# Fitting a minibinder to a marine serine aminopeptidase domain

A tryptophan on one of the target's helices offers a broad aromatic face for a binder to lean against. The target is a serine aminopeptidase S33 domain-containing protein from a marine sediment metagenome, and its partner is a 63-residue minibinder. All structures here are models, and all effects on binding are predicted from them rather than measured.

Target sequence: MSRHICVILHGSKVDPKLTCWAEQLEWIIQPQAPAIEFVTRKYGYVTEWRTAFGGYRDRWLEEQLIYFNHIKSYCGPTTKVSVIAHSFGPWIIGKLLPKFEFHNLIFMMGAMDENYDWNEVDQQFSRILNYWSPNDTKVKKSPYGRIGYVGHQFPHERVKSTKVRWTHDEFQEDSNLYLLSKEWTSPEGLLNR

Starting binder: QMSPYEAFEEALRRLRDAYNENKKNGPNPEEYQRAFQEVERTADAVDRSSGGRFYDRFLFPVR

Structure prediction before any mutation:
Amino acid sequence: MSRHICVILHGSKVDPKLTCWAEQLEWIIQPQAPAIEFVTRKYGYVTEWRTAFGGYRDRWLEEQLIYFNHIKSYCGPTTKVSVIAHSFGPWIIGKLLPKFEFHNLIFMMGAMDENYDWNEVDQQFSRILNYWSPNDTKVKKSPYGRIGYVGHQFPHERVKSTKVRWTHDEFQEDSNLYLLSKEWTSPEGLLNR
Amino acid sequence: QMSPYEAFEEALRRLRDAYNENKKNGPNPEEYQRAFQEVERTADAVDRSSGGRFYDRFLFPVR
Repeated sequence: MSRHICVILHGSKVDPKLTCWAEQLEWIIQPQAPAIEFVTRKYGYVTEWRTAFGGYRDRWLEEQLIYFNHIKSYCGPTTKVSVIAHSFGPWIIGKLLPKFEFHNLIFMMGAMDENYDWNEVDQQFSRILNYWSPNDTKVKKSPYGRIGYVGHQFPHERVKSTKVRWTHDEFQEDSNLYLLSKEWTSPEGLLNR
Repeated sequence: QMSPYEAFEEALRRLRDAYNENKKNGPNPEEYQRAFQEVERTADAVDRSSGGRFYDRFLFPVR
């Protein structure tokens, strides 16, 4: 039976000894979906200057691609790889989509191009659920895109945007993580597809 | 005395401990499931004490 790995991407610069929202979500969601292996990945602190310099950006993006390729190398080529990503994480996934086949993707308040052309990567994902909010003033000003502020603007039958009322980081509250985990693991939830 | 939300937070801490214990000392699925059931019970109590607002905070229209 092929494995299903769900990577929870955390992008903030965080003391590795402190609990982050991705780790909190991991222990909340794992008992609700025993058939899925949840793994937290911290991709480090990202600033505009690091993403602006092509040499640094390309090396950094290659490290992320290597990580995802290692999952299939160790777990088998038929392994399903889903991702839950916040803020800058969706931008990363957008850069990887042409080069890596994901399964289901969940974007939370993403700093990613709202006009991303899903047809160019149609065979590289199963379903995408994008949470966005008009109250996210950080993504509103993002130079990387505003998919988390206005929703996706390029239509695709397997990409859906859901409006929420949260500010940029409010989803990280324990109550919100709990409720999202129940939604995603319900019988009709995205992670059960 | 703990408020309903403080009890929910405590249940989440106990769930974290049970999760980490399962990884360290081998599976105890009954203890792990009991910890998760307590999270569910305390979440329901938070919802009741707020007049349904806990679960309602995610009721945005889906397109």

The binder's first helix lies against that tryptophan, Trp27, and target Asp174. Its second helix covers target Pro31 and Tyr178, and its tail loops past target Leu179. Every swap is made in the binder, and each candidate is built from and compared with the incumbent, the best design so far.

## Candidate 1

L12V + F36Y + F54L + Y55F is predicted to bind far worse than the start. In the incumbent, binder Leu12 touches target Trp27, Ile28 and Asp174, while binder Phe36 meets target Pro31, Gln32 and Tyr178. Binder Phe54 and Tyr55 rest on the helix bearing Tyr178. The model cannot place the candidate reliably, so there are no new contacts to explain the loss.

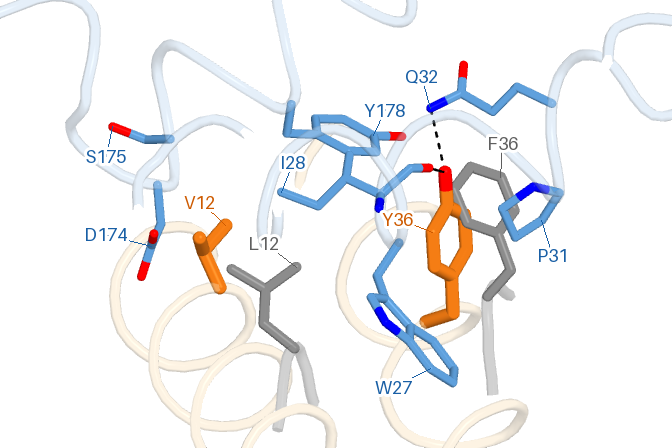
F36Y and L12V near target Trp27, Pro31 and Tyr178, with old side chains gray, new ones orange and target residues blue. Only one of the repeated predictions is pictured each time, with dashes for its possible hydrogen bonds; the text follows the consensus of the predictions, so the two can differ.

## Candidate 2

Y19F + S49A + R57S + F60L is computed to be favorable and becomes the incumbent. The binder shifts. Where its Phe60 only grazed the surface, Leu60 nestles against target Pro134, Lys163, Val164 and Arg165, pairing backbones with Lys163. Binder Ser57 gives up arginine's salt bridge to target Glu173 and hydrogen bond to Ser175, but makes a backbone hydrogen bond to Arg165, as binder Phe58 now does too.

Binder Phe19 loses the hydrogen bond to target Glu26, Ala49 makes no lasting contact, and Arg16 gains a salt bridge to target Asp174. The tail's strand-like pairing plausibly drives the gain, though no swap is isolated.

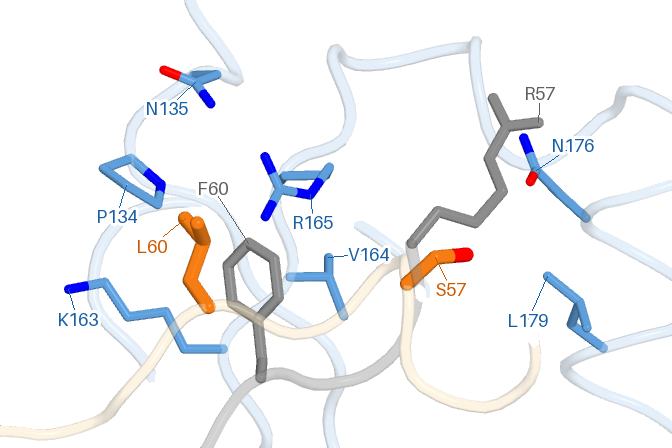
F60L and R57S beside target Pro134, Lys163, Val164 and Arg165.

## Candidate 3

With F58P + V62L, the design is expected to be a weaker binder. Binder Phe58 covers a hydrophobic patch of target Val164, Trp166, Leu179 and Leu180, of which proline reaches only Leu179. Proline also lacks a backbone NH, and the pairing with target Arg165 disappears. Binder residue 62 has no settled contact either way, making the proline the likelier cause.

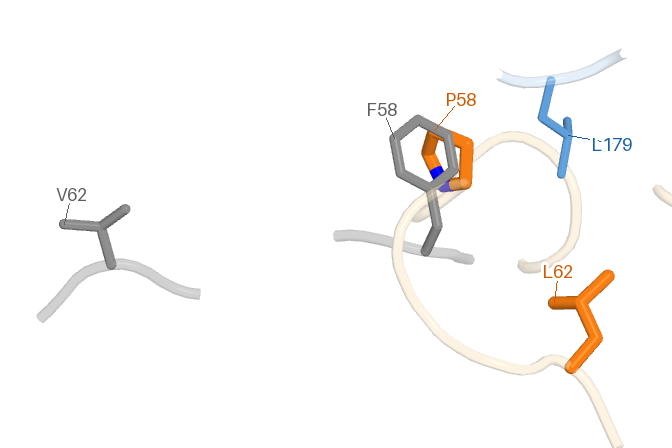
F58P and V62L with target Leu179, the old binder overlaid on the new pose.

## Candidate 4

Y55L + L59Q + L60K + P61K is far less likely to bind, by the model. Binder Leu55 still touches target Leu179, and positions 59 and 61 remain marginal. Binder Lys60, however, keeps none of leucine's contacts, and the tail's backbone bonds to target Lys163 and Arg165 vanish as the pose moves. A positive charge probably sits poorly between those basic residues.

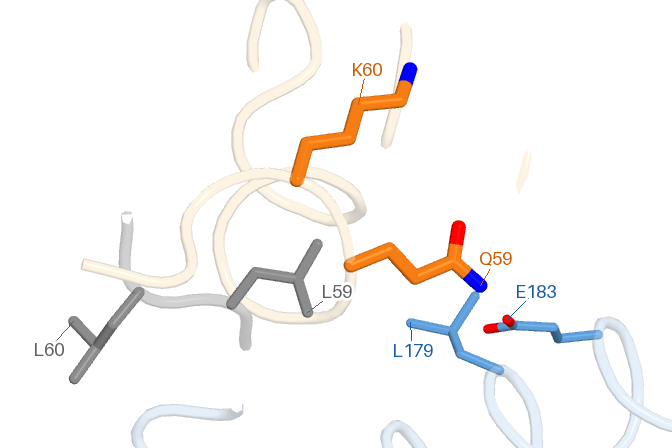
L60K and L59Q with target Leu179 and Glu183, the old binder overlaid on the new pose.

## Candidate 5

L15A + F19Y is predicted to bind better, and both swaps carry forward into a new incumbent. Binder Leu15 only brushed target Ile28, whereas Ala15 sits against target Trp27. The restored binder Tyr19 touches Trp27 as phenylalanine did, without recovering its bond to target Glu26. Far away, binder Pro61 gains a backbone hydrogen bond to target Lys163. A smaller side chain may let the helix fit more snugly around the tryptophan, but the two swaps cannot be separated.

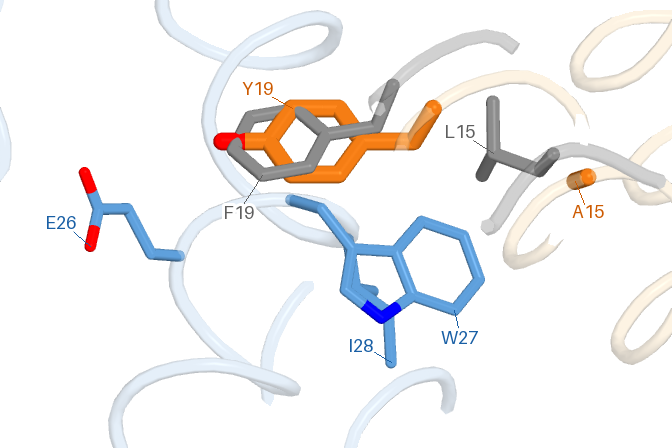
F19Y and L15A around target Glu26, Trp27 and Ile28.

## Candidate 6

The combination Y32R + F36L + S57D + V62L is computed to be unfavorable. Binder Arg32 preserves tyrosine's contacts, and Leu62 finds target Tyr131. But binder Leu36 trades target Gln32 and Tyr178 for Trp27, and in the shifted pose binder Asp57 and Phe58 lack their backbone bonds to target Arg165. Leucine may be too short to span the target helices as phenylalanine does, though the loosened tail could matter as much.

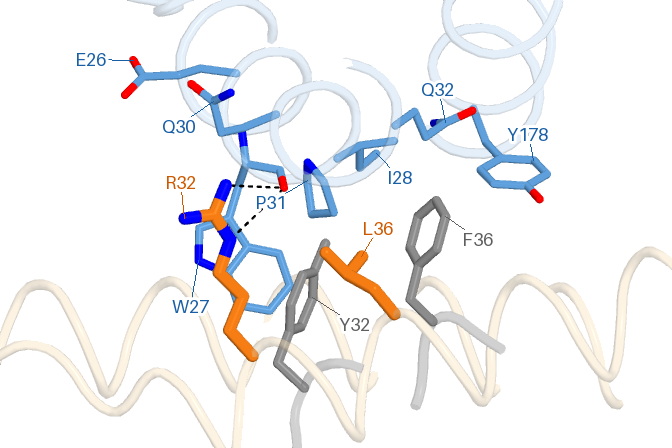
F36L and Y32R near target Trp27, Pro31, Gln32 and Tyr178.

## Candidate 7

A18V + S57R + F58P + L60D is expected to be a much weaker binder. Binder Asp60 forms a salt bridge with target Arg165, yet abandons leucine's contacts with target Pro134, Lys163 and Val164. Binder Pro58 keeps much of the hydrophobic patch, Arg57 leans on target Leu179, and Val18 stays off the interface. The tail's backbone bonds are gone, and a new charge pair apparently cannot make up for that.

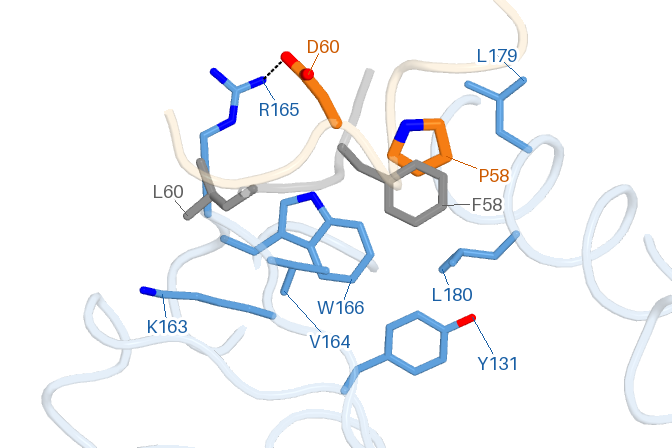
F58P and L60D among target Lys163, Arg165, Trp166 and Leu179.

## Candidate 8

After F8Y + F36Y + Y55H + L60A, the design is predicted to bind far worse. New hydrogen bonds join binder Tyr8 to target Ser175, binder Tyr36 to target Ile28 and Gln32, and binder His55 to the backbone of target Leu179. Meanwhile, position 36 loses target Tyr178, and binder Ala60 holds nothing steadily. Polar groups must shed water to bond at an interface, so these additions may repay little of the lost packing.

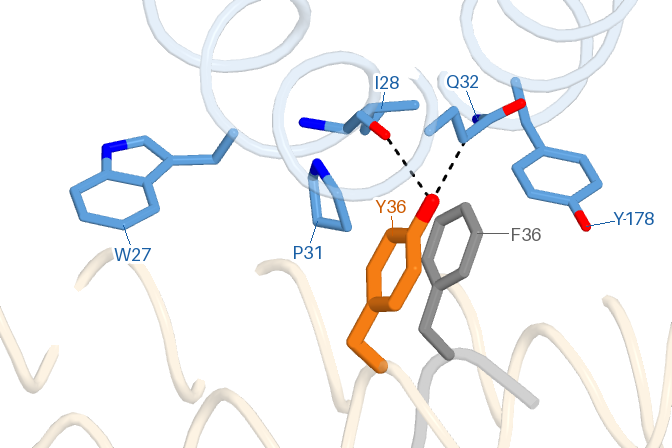
F36Y beside target Ile28, Pro31, Gln32 and Tyr178.

## Candidate 9

F8L + F54Y leaves the design less likely to bind, by the model. Binder Phe8 lies against target Ser175 and Tyr178, while Leu8 has no stable partner. Binder Tyr54 keeps phenylalanine's contact with target Leu179, although neighboring Tyr55 loses its own, and binder Pro61 lets go of target Lys163. Losing the ring at position 8 is the simplest explanation, but it is not tested alone.

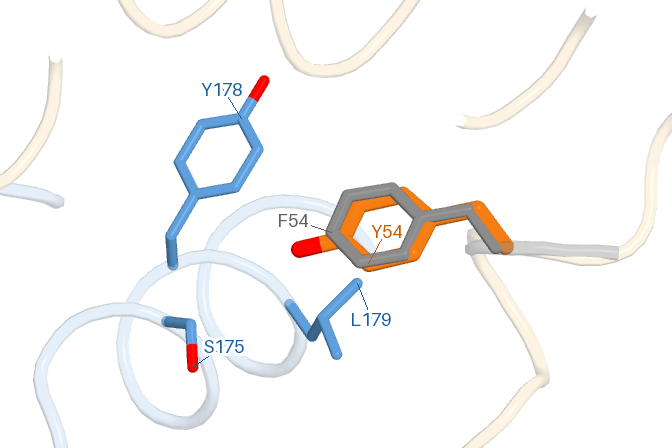
F54Y near target Ser175, Tyr178 and Leu179.

## Candidate 10

F8Y + L12R + F36Y + E40K is computed to be strongly unfavorable. Binder Phe8, Leu12 and Phe36 normally line the target helix running from Asp174 to Tyr178, and all become more polar. Binder Lys40 also brings a positive charge to a position near target Lys182. Either change could hurt, but no dependable pose emerges to show how.

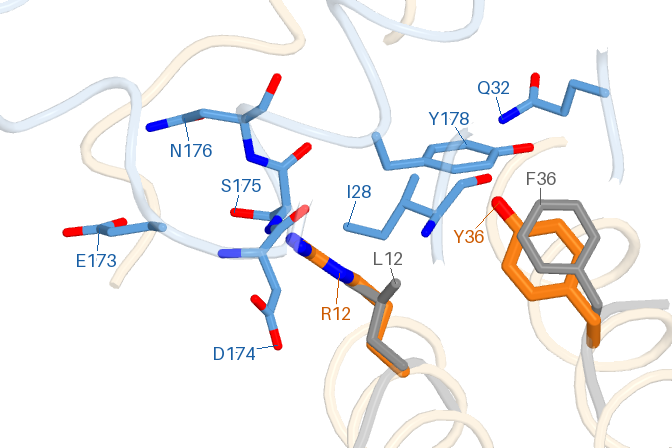
F36Y and L12R near target Gln32, Asp174 and Tyr178, the candidate overlaid on the incumbent's pose.

## Candidate 11

Q1M + S57R + L60E + P61D yields what is expected to be a far weaker binder. Binder Arg57 keeps the backbone bond to target Arg165 and adds hydrogen bonds to target Ser175 and Asn176, while binder Met1 stays free. Binder Glu60 and Asp61 merely skim target Arg165 and Lys163, losing the earlier packing and backbone bonds, and binder Phe58 loses its backbone pairing too. Despite its positive charges, this stretch of target seems to prefer a fitted hydrophobic side chain to an acid.

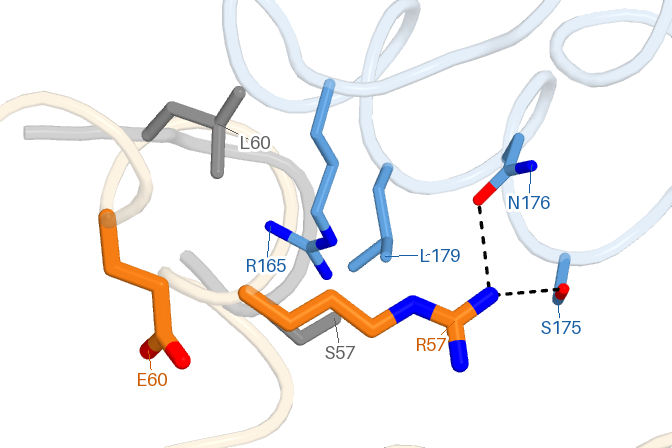
L60E and S57R with target Arg165, Ser175 and Asn176, the old binder overlaid on the new pose.

## Candidate 12

A15T + F54Y + P61Y + V62W is predicted to bind worse. Binder Tyr61 and Trp62 both reach target Val164, and binder Tyr54 bonds to the backbone of target Ser175. The pose moves, however: binder Thr15 hardly meets target Trp27, position 61 loses its bond to target Lys163, and binder Arg16 loses its salt bridge. The added bulk may buy local contacts at the expense of overall fit.

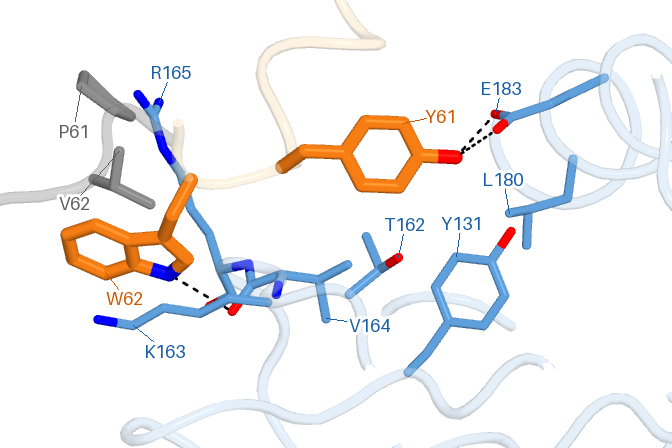
P61Y and V62W near target Tyr131, Lys163 and Val164, the old binder overlaid on the new pose.

## Candidate 13

Together, A18V + N20Y + F58P + L59Y are computed to be unfavorable. Binder Tyr20 gains contact with target Trp27, while Val18 and Tyr59 of the binder touch little or nothing. Binder Pro58 retreats from the hydrophobic patch, and the unchanged Leu60 loses target Pro134 and Lys163. Disruption at position 58 appears to spread along the tail.

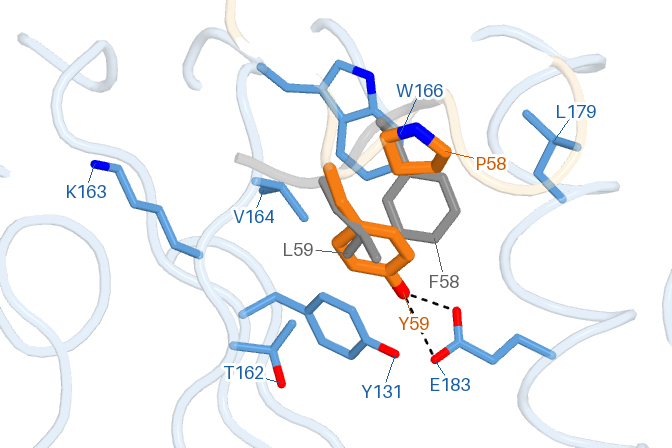
F58P and L59Y beside target Lys163, Val164, Trp166 and Leu179.

## Candidate 14

With L12M + R16N + E40L + S57H, the model finds the design much less likely to bind. In the incumbent, binder Arg16 both lies on target Trp27 and forms a salt bridge with target Asp174, which binder Leu12 also touches. Short, neutral asparagine is unlikely to do both jobs. The candidate has no trustworthy placement, so the cause remains uncertain.

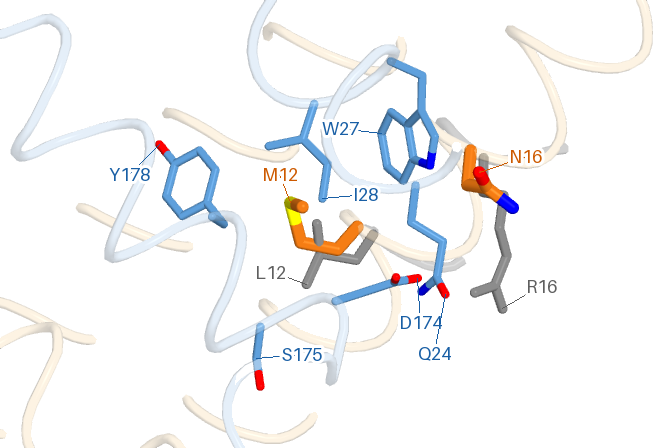
R16N and L12M near target Trp27, Asp174 and Ser175, the candidate overlaid on the incumbent's pose.

## Candidate 15

Y55S + F58P is predicted to bind much worse. Binder Tyr55 rested on target Leu179 and Lys182, but serine scarcely reaches Leu179, and binder Pro58 leaves the hydrophobic patch. The tail rearranges, with Leu59 bonding to target Trp166 while Ser57 and Leu60 lose their backbone bonds. Removing both rings probably takes away the packing that keeps the tail in register.

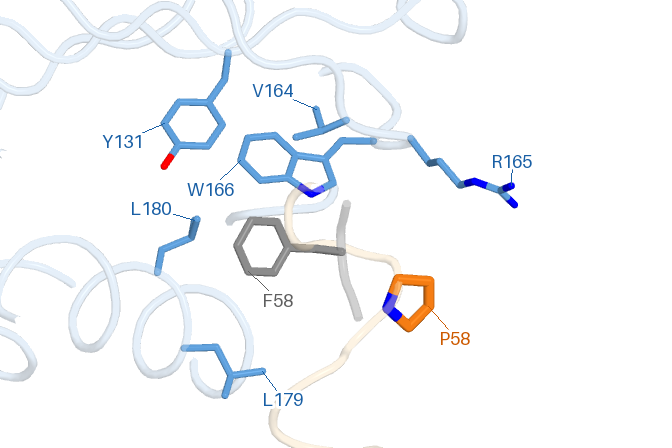
F58P among target Val164, Arg165, Trp166, Leu179 and Leu180.

## The best design

Candidate 5 is the best overall, with a confidently modelled interface and better predicted binding than the start. Its net swaps are L15A + S49A + R57S + F60L, since position 19 returns to tyrosine.

Final binder: QMSPYEAFEEALRRARDAYNENKKNGPNPEEYQRAFQEVERTADAVDRASGGRFYDSFLLPVR

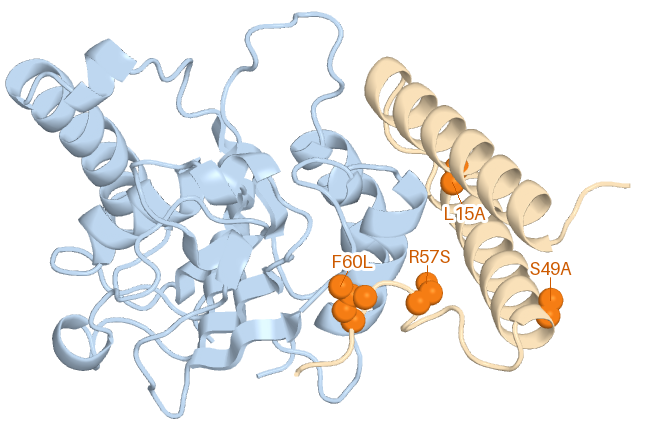
The final complex, with the target pale blue, the binder pale orange and side chains that differ from the start as orange spheres.

## What this target wants

The predictions favor a tail that pairs its backbone with target Lys163 and Arg165 and holds that position with hydrophobic side chains. On the binder, this means leucine at 60 against target Pro134 and Val164, phenylalanine at 58 over target Trp166, Leu179 and Leu180, and rings at 54 and 55 on Leu179, with a small serine at 57.

In the binder's helices, they favor Phe8 and Phe36 around target Tyr178, Leu12 beside target Asp174, and Arg16 linking that aspartate to Trp27. The tryptophan is best accommodated by a small binder Ala15 alongside Tyr19 and Tyr32.

Because swaps always come in groups, these preferences are inferences. Still, every candidate with proline at 58, a charged residue or alanine at 60, or a replacement at 8, 12 or 36 is predicted to bind worse. The predictions argue against trading close packing and backbone pairing for extra side-chain hydrogen bonds or salt bridges.